# Side chain by side chain: a nanobody against a streptococcal EutP/PduV protein

An isoleucine on one of the target's helices marked the spot where a nanobody's framework, CDR2 and CDR3 all met. Beside that helix ran a strand carrying both acidic and hydrophobic side chains. The target was a EutP/PduV family microcompartment system protein from Streptococcus, and the binder was a 126-residue nanobody (VHH).

Target sequence: MRKRLLLIGPSDEENIKLLYFLENNTSLHIRPSIMYYDKTILFPSTYLRSPWMKKHLIAMQQNANCVLMLASCKSQRGIYSPNFAKAFRVPSIGVILYDETQLEERVSDCKMELINAGVDEIVELNLKNSVECNRFLQKIRLDDKEGSS

Starting binder: EVQLVESGGGVVQPGGSLRLSCAASGFTLRTNNMYWYRQAAGIERELIASIFTDGNTYYVDSVKGRFTISRDNSENTMYLQMNSLRAEDTGLYYCAKPKVSGIIRLRGPDDPDDVWGQGTLVTVSS

This is the structural model for those sequences.
Amino acid sequence: MRKRLLLIGPSDEENIKLLYFLENNTSLHIRPSIMYYDKTILFPSTYLRSPWMKKHLIAMQQNANCVLMLASCKSQRGIYSPNFAKAFRVPSIGVILYDETQLEERVSDCKMELINAGVDEIVELNLKNSVECNRFLQKIRLDDKEGSS
Amino acid sequence: EVQLVESGGGVVQPGGSLRLSCAASGFTLRTNNMYWYRQAAGIERELIASIFTDGNTYYVDSVKGRFTISRDNSENTMYLQMNSLRAEDTGLYYCAKPKVSGIIRLRGPDDPDDVWGQGTLVTVSS
């Protein structure tokens, strides 16, 4: 049976952009609660600021295939404490959504936040670049061919 | 022909120093984020130091204050100055450039699509 990707991040706007890409569906019903979709579990951004909900996140991630941790390059304030991702028992992938208008310095800061948080990998992803998108989907194994992993 | 070649490893006593080199060919170092990784026996490869295109650097806590990453853009070579070496610094040291745009592996199995050198061995023993 296929496990879902657990998606977390500080910006609901960016989280939803990645969700639509992962689910290949822009008509999804979004609520301000933990939502289960075909391929993804969306964790509300406001829950990341609650110590109580962080404990719940750690309990949930065990049932996920991996944790996708977005960092927002449009915000000057980080959200992840150092070593945050080291509590996970499944792979964690930091994701930076970018476009050609992003400042390199801001992208570098997002990269450092995710490194300090202890993610296993970082992917810089332009959702308008089909080559990057296809490589990302293959890396996280969303094509679900043969059902094994 | 993108290549990275590490050198400068060797055997050193605790408290000693080594300077590692990473010679790059087939691309320009200055326009790329570049990384040093370390792999001890039986442990996954870990990021230890980074130098970004804007000149900023990052170090993990275990090496901060002891190691210094730098680059010489005229020689297209990156360096890792390692001071106050300890037994736990023993390992195979790699320089790296992600081949796929924007992917950085921080630990876990090697990604065959990244550009890695073959590594240079550092042994710290009394």
């Amino acid at each position: 049976m296929r496990k879902r990707l657990l998606l977390i991040g500080p910006s609901d706007e960016e989280n939803i952009k990645l969700l639509y890409f992962l689910e290949n569906n822009t008509s999804l019903h979004i609520r301000p609660s933990i939502m289960y979709y075909d391929k993804t579990i969306l964790f509300p951004s406001t829950y990341l600021r609650s110590p109580w909900m962080k404990k719940h996140l750690i309990a949930m991630q065990q049932n996920a295939n991996c944790v996708l941790m977005l960092a927002s390059c449009k915000s000057q304030r980080g959200i992840y404490s150092p070593n945050f991702a080291k509590a996970f028992r499944v792979p964690s992938i930091g994701v930076i959504l970018y476009d050609e208008t992003q400042l390199e310095e801001r992208v570098s800061d997002c990269k450092m936040e995710l490194i300090n948080a202890g993610v296993d990998e970082i992917v810089e992803l332009n959702l308008k670049n089909s080559v990057e998108c296809n490589r990302f989907l293959q890396k996280i194994r969303l094509d679900d061919k043969e059902g094994s992993s | 022909e993108v290549q990275l070649v590490e050198s400068g490893g060797g055997v050193v006593q605790p408290g000693g120093s080594l300077r590692l080199s990473c010679a790059a060919s087939g691309f320009t170092l200055r326009t790329n984020n570049m990384y040093w990784y370390r792999q001890a026996a039986g442990i996954e490869r870990e990021l230890i130091a980074s130098i970004f295109t804007d000149g900023n650097t990052y170090y993990v806590d275990s090496v901060k204050g002891r190691f210094t990453i730098s680059r010489d853009n005229s020689e297209n070579t990156m360096y890792l100055q390692m001071n106050s070496l300890r037994a736990e610094d023993t390992g195979l040291y790699y320089c790296a450039k992600p081949k796929v745009s924007g992917i950085i592996r921080l630990r876990g199995p090697d990604d065959p699509d990244d550009v890695w050198g073959q590594g240079t061995l550092v042994t710290v023993s009394s």

Every structure and binding outcome here was predicted, and none was checked by experiment. Residues are numbered sequentially along each chain, not by an antibody scheme.

In the starting model, that isoleucine, the target's Ile115, touched the binder's Leu47, Tyr58 and Leu106. CDR3 also lay along the target's strand, making backbone hydrogen bonds to Asp120, Ile122 and Glu124. A script chose each substitution and applied it to the current lead, meaning the best design so far.

## V100P

After V100P, the binder was predicted to bind far more loosely. Val100 in CDR3 had rested against the target's Arg135, and the proline design could not be placed reliably. Proline restricts the backbone and removes its amide hydrogen, so it may have distorted the loop. The starting design remained the current lead.

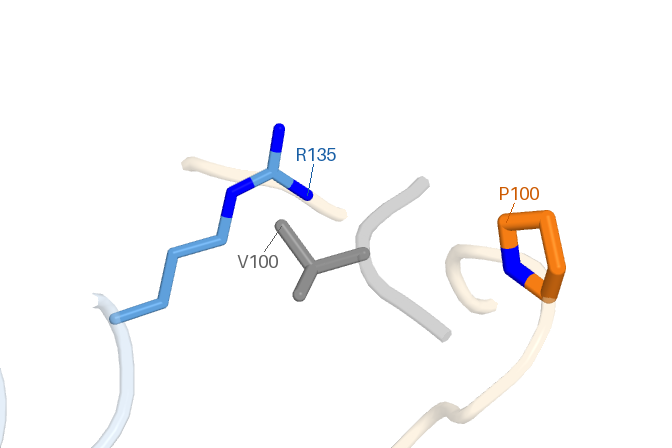
V100P laid onto the earlier pose, with the old side chain in gray, the new one in orange and the target's Arg135 in blue. Here and below, any dashes link polar atoms that lie close in one sampled model; the text counts only contacts that most of the models share.

## I103S

The I103S variant underperformed the current lead in predicted binding. Ile103 in CDR3 had packed against the target's Val123, and with serine no dependable pose emerged. In this version of the binder, a small polar side chain may have given up hydrophobic contact that the rest of the interface could not spare. Isoleucine stayed.

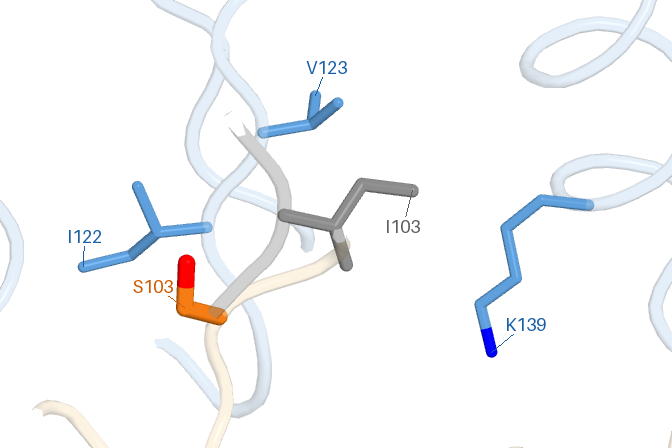
The binder's I103S substitution beside the target's Ile122, Val123 and Lys139.

## L106K

The L106K form was modelled as gripping the target far less tightly. The binder's Leu106 had nestled among the target's Ile115, Val119 and Ile122 while its backbone hydrogen-bonded to Asp120. The lysine design had no convincing placement, probably because burying a charge among those hydrophobic side chains is costly. Leucine was kept.

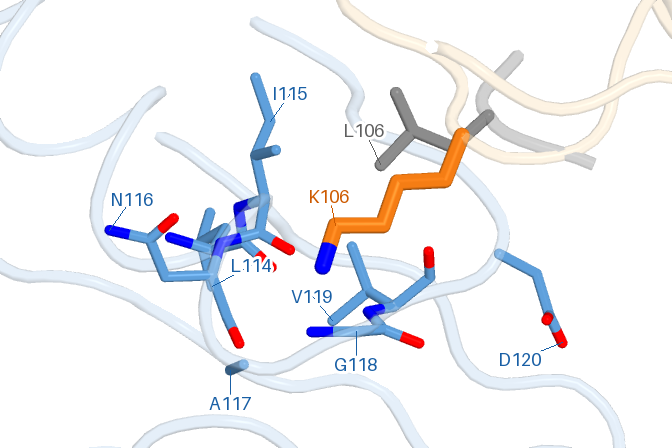
L106K laid onto the earlier pose, with the target's stretch from Leu114 to Asp120.

## Y58M

For Y58M, computed binding was lower. Tyr58 in CDR2 had lain across the target's Met112, Ile115 and Asn116, with a hydrogen bond to Asn116. Methionine left the binding geometry uncertain. It is hydrophobic but offers neither a flat ring nor a hydrogen-bond donor, and either loss could have mattered. The design was set aside.

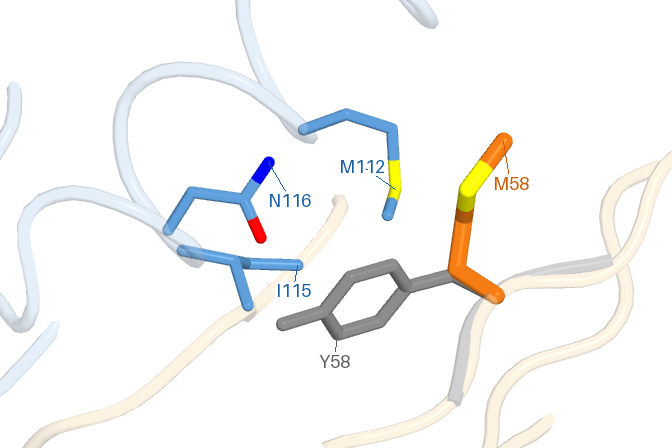
Y58M overlaid on the earlier pose, next to the target's Met112, Ile115 and Asn116.

## N33D

The prediction for N33D was an improvement. Asn33 in CDR1 had only grazed the target's Lys111, whereas aspartate, nearly the same shape but negatively charged, formed a salt bridge with it. The new charge also sat near the target's Glu124, but the attraction apparently outweighed that repulsion. This design became the current lead.

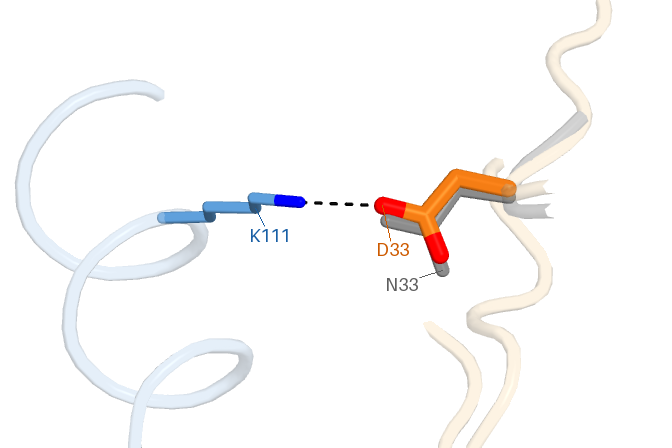
The binder's N33D substitution with the target's Lys111.

## R105P

After R105P, the binder was expected to bind about as before. Arg105 in CDR3 had packed against the target's Glu121 and formed a salt bridge with it, while sitting near the like-charged Lys139. Proline merely brushed Asp120 and Glu121. Losing an attraction and a repulsion together may have roughly balanced out. With no clear gain, arginine stayed.

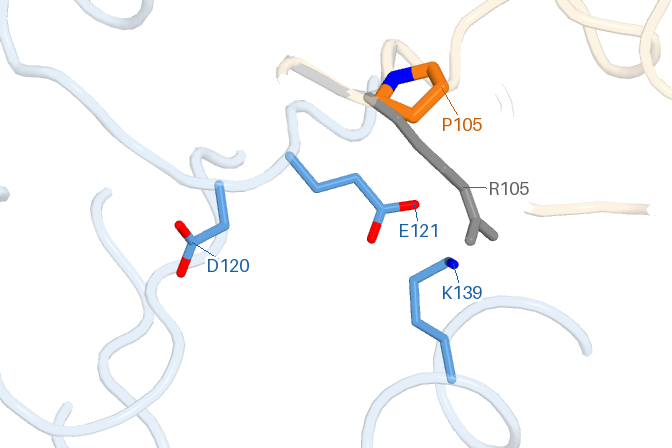
R105P shown with the target's Asp120, Glu121 and Lys139.

## F52Y

The F52Y variant's predicted binding fell far short of the current lead's. Phe52 in CDR2 had pressed against Ser108, Lys111 and Met112 on the target's helix, and the tyrosine design found no trustworthy pose. Tyrosine adds only a hydroxyl, which suggests that the site lacked either room or a partner for that group. Phenylalanine was retained.

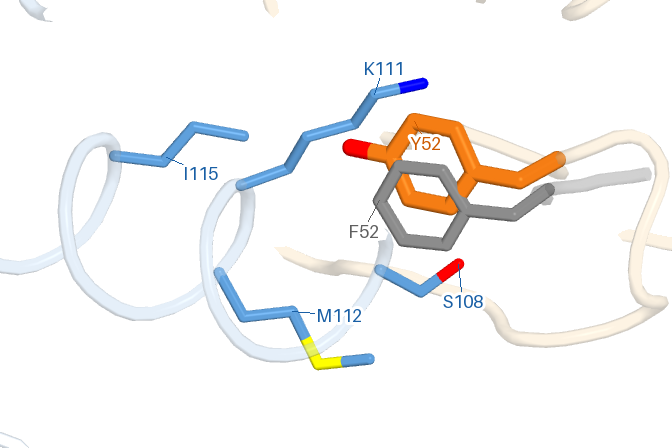
F52Y among the target's Ser108, Lys111, Met112 and Ile115.

## F52H

The F52H form held the target far less tightly in the prediction. Where the binder's Phe52 had covered the target's Ser108, Lys111 and Met112, histidine yielded no well-defined complex. Its smaller, more polar ring was probably a poor match for methionine and the hydrocarbon stem of lysine. The current lead was unchanged.

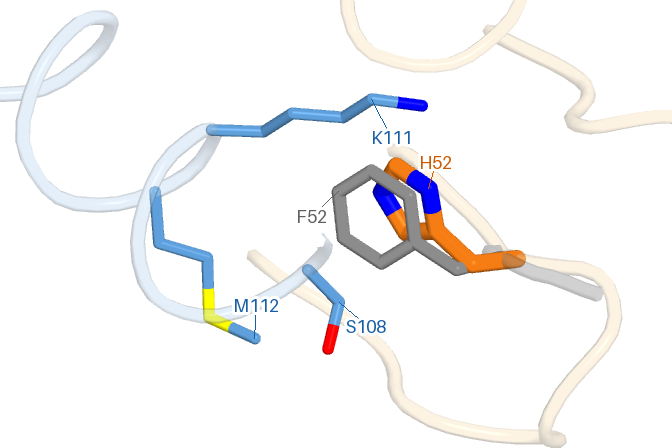
F52H laid onto the earlier pose, beside the target's Ser108, Lys111 and Met112.

## I103V

For I103V, predicted binding held about steady. In the current lead, the binder's Ile103 reached the target's Val123, Arg135 and Lys139, while the shorter valine only skimmed Ile122. Shedding that packing cost little, suggesting that this side chain contributed little once Asp33 was present. Valine was not adopted.

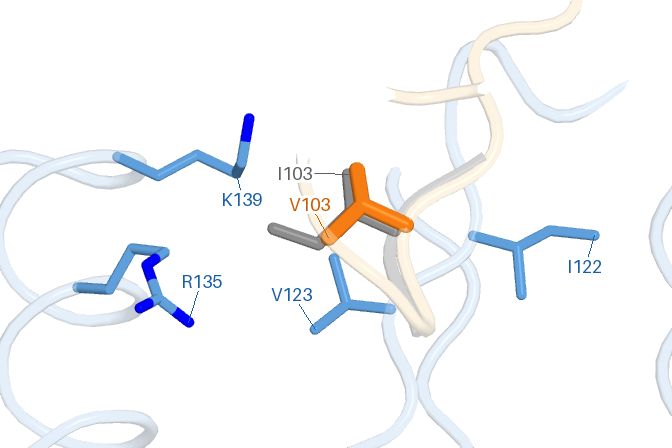
I103V with the target's Ile122, Val123, Arg135 and Lys139.

## G102M

The computed verdict on G102M was a large setback. Gly102 in CDR3 had made a backbone hydrogen bond with the target's Glu124, and the methionine design could not be positioned with confidence. Glycine lets two backbones approach closely, so a long side chain may have crowded this end of the strand pairing. Glycine stayed.

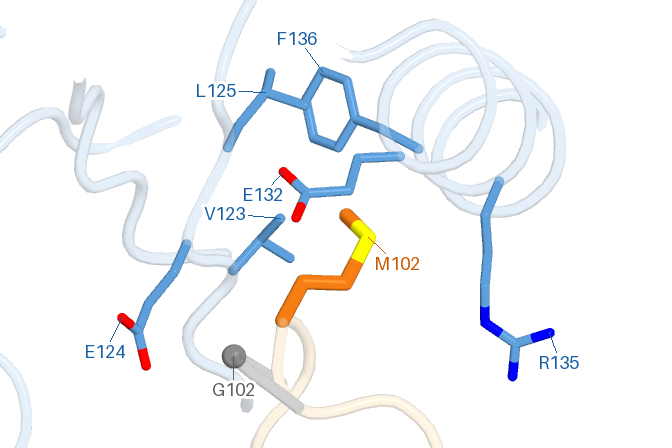
G102M surrounded by target residues including Val123, Glu124, Glu132 and Arg135.

## G102A

After G102A, the binder was predicted to bind more loosely. The binder's Ala102 kept the backbone hydrogen bond to the target's Glu124, so the contacts did not explain the drop. Tight space or a backbone shape that favors glycine would fit both this result and the larger loss with methionine. Alanine was dropped.

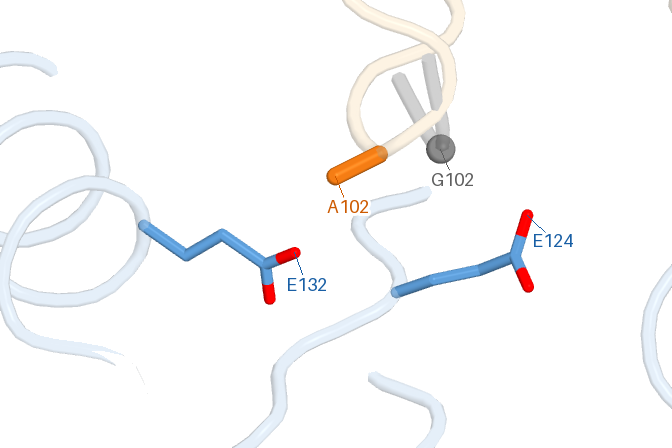
G102A near the target's Glu124 and Glu132.

## I103S on the N33D background

The I103S variant, now made with Asp33 in place, outperformed the current lead in predicted binding. The binder's Ser103 touched the target's Val123 but gave up isoleucine's contacts with Arg135 and Lys139. Its neighbor Ile104 also lost packing against the target's Lys111 and Ile122.

Meanwhile, the target's Lys139 gained a salt bridge to the binder's Asp111 and was no longer close to the binder's Arg105, although Asp111 now approached the target's like-charged Glu121. Better charge pairing may explain the gain. Serine had hurt the starting design, so its effect seemed to depend on Asp33. N33D/I103S became the current lead.

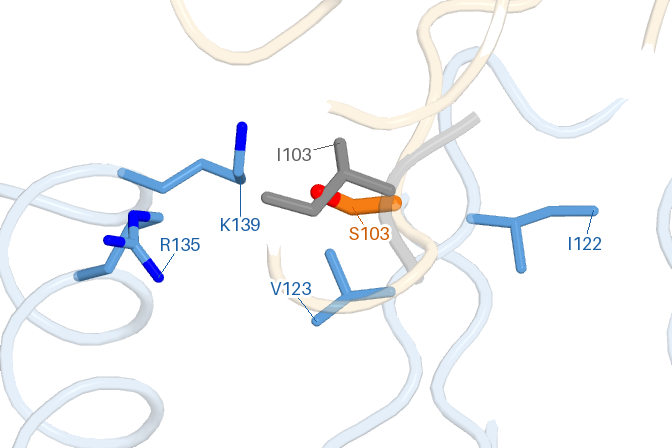
I103S with the target's Ile122, Val123, Arg135 and Lys139.

## Y58W

The Y58W form was modelled as gripping the target more tightly. Like tyrosine, the binder's Trp58 lay on the target's Met112 and Ile115 and hydrogen-bonded to Asn116, though it no longer packed against that asparagine. The binder's Leu106 also picked up contact with the target's Glu121. Tryptophan's broader ring may have covered the hydrophobic patch better while still supplying a donor. N33D/Y58W/I103S became the current lead.

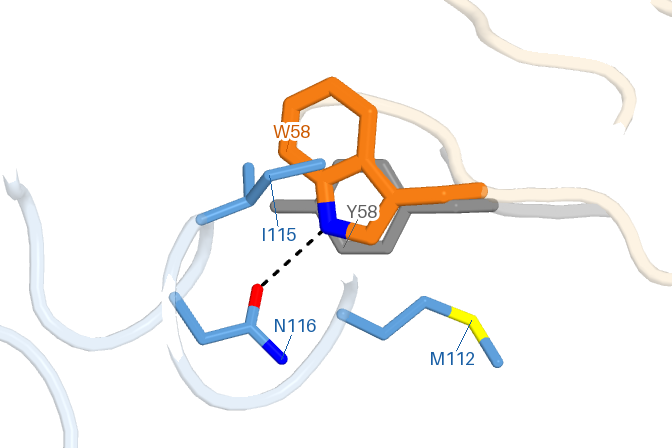
Y58W beside the target's Met112, Ile115 and Asn116.

## D33Q

For D33Q, expected binding was far lower. The binder's Asp33 had paired with the target's Lys111 despite the nearby Glu124, and glutamine gave no reliable pose. Both neutral amides tried here did worse than aspartate, pointing to the value of the charge, though glutamine's extra length may also have hurt. Aspartate stayed.

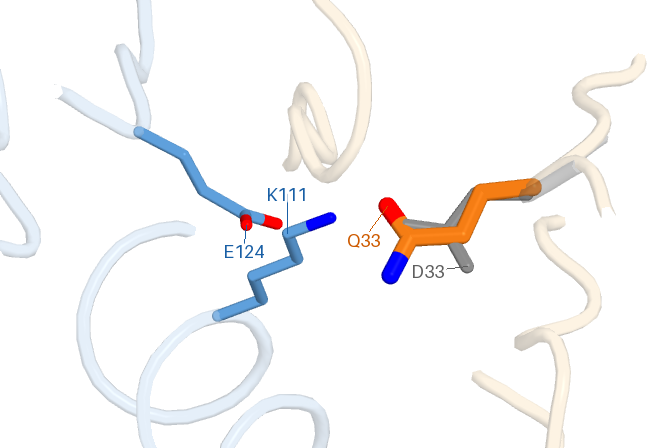
D33Q overlaid on the earlier pose, with the target's Lys111 and Glu124.

## W58D

W58D amounted to a large predicted setback. The binder's Trp58 had covered the target's Met112 and Ile115 and bonded to Asn116, whereas the aspartate design settled into no credible arrangement. A short, charged side chain was unlikely to replace a broad ring on that hydrophobic surface. Tryptophan was kept.

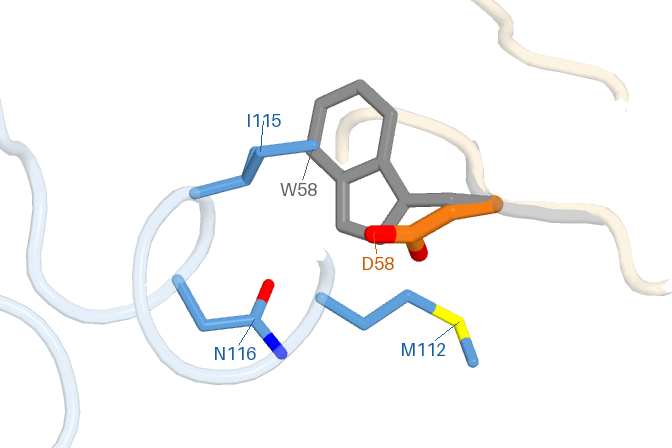
W58D laid onto the earlier pose, with the target's Met112, Ile115 and Asn116.

## V100W

After V100W, the binder was predicted to bind much as before. The binder's Trp100 leaned on the target's Arg135 just as valine had, and its extra bulk found no new partner. That tolerance supported the idea that proline's problem here had been its backbone. The current lead kept valine.

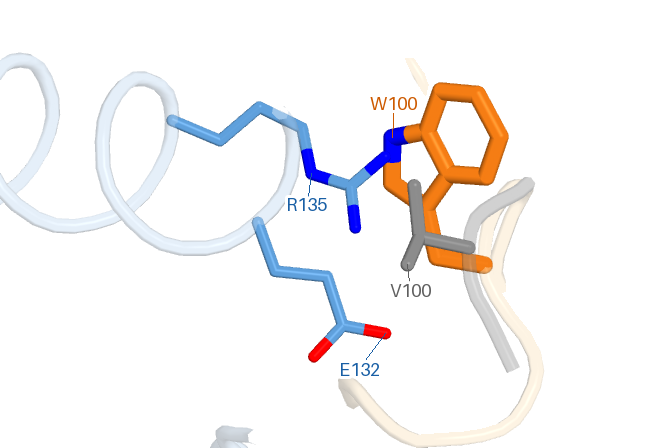
V100W near the target's Glu132 and Arg135.

## F52M

The F52M variant trailed the current lead by a wide margin in computed binding. The binder's Met52 still touched the target's Lys111 and Met112 but lost Ser108, while the binder's Ser103 regained contact with the target's Val123. These modest changes hardly accounted for so large a drop. A flexible chain may have fitted the helix less snugly than a rigid ring. Phenylalanine stayed.

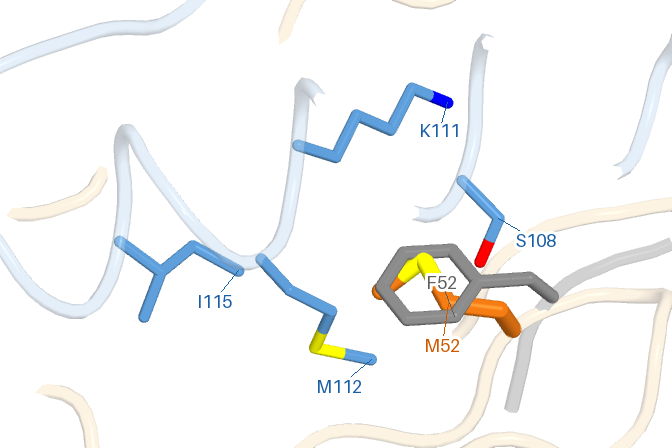
F52M among the target's Ser108, Lys111, Met112 and Ile115.

## D54N

The D54N form was predicted to hold the target less tightly. Asp54 in CDR2 had hydrogen-bonded to the target's Ser108, whereas asparagine bonded to the backbone of Lys139, in a different part of the site. That switch suggested a shifted pose, perhaps because a neutral amide accepts serine's hydrogen bond less strongly than a carboxylate does. Aspartate was retained.

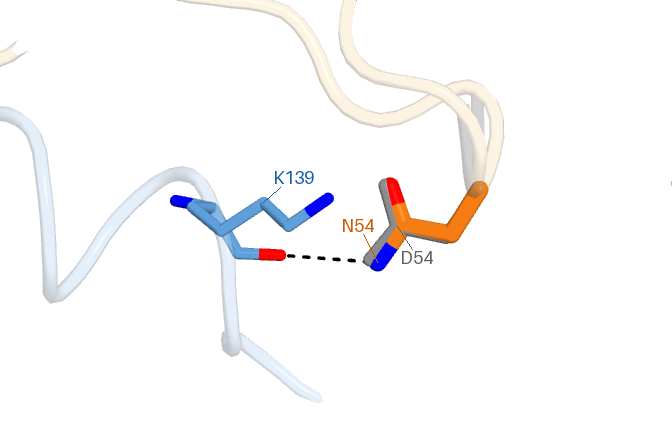
D54N with the old binder laid onto the new pose, beside the target's Lys139.

## The final design: N33D/Y58W/I103S

The best design carried N33D/Y58W/I103S, one substitution in each CDR. Its predicted binding was far better than the starting binder's, and its interface was modelled with confidence.

Final binder: EVQLVESGGGVVQPGGSLRLSCAASGFTLRTNDMYWYRQAAGIERELIASIFTDGNTWYVDSVKGRFTISRDNSENTMYLQMNSLRAEDTGLYYCAKPKVSGSIRLRGPDDPDDVWGQGTLVTVSS

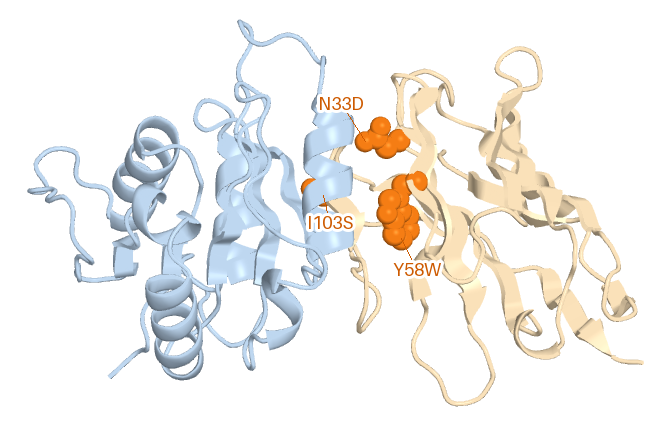
The whole final complex, with the target in pale blue, the binder in pale orange and the side chains changed by N33D/Y58W/I103S as orange spheres.

## What this target wants from a binder

On the target's helix, the predictions favored aromatic rings flanked by polar partners. Binder position 52 did best with phenylalanine against the target's Lys111 and Met112, and tyrosine, histidine and methionine all fell far behind. Position 58 favored a ring able to cover the target's Met112 and Ile115 while hydrogen-bonding to Asn116, with tryptophan ahead of tyrosine. Aspartates at binder positions 33 and 54, paired with the target's Lys111 and Ser108 respectively, beat the neutral amides tried there.

Along the target's strand, the models favored backbone pairing by CDR3, with the binder's hydrophobic Leu106 set between the target's Ile115 and Ile122. Glycine was preferred at binder position 102, although its hydrogen bond was absent from the final model. Positions 100 and 105 were more forgiving, accepting tryptophan and proline respectively, and serine at 103 helped only alongside Asp33.

The predictions argued against lysine at binder position 106, aspartate at 58, proline at 100 and added bulk at 102. They favored keeping charges off the target's Met112 and Ile115 patch and placing them at its edges, where a partner such as Lys111 was within reach.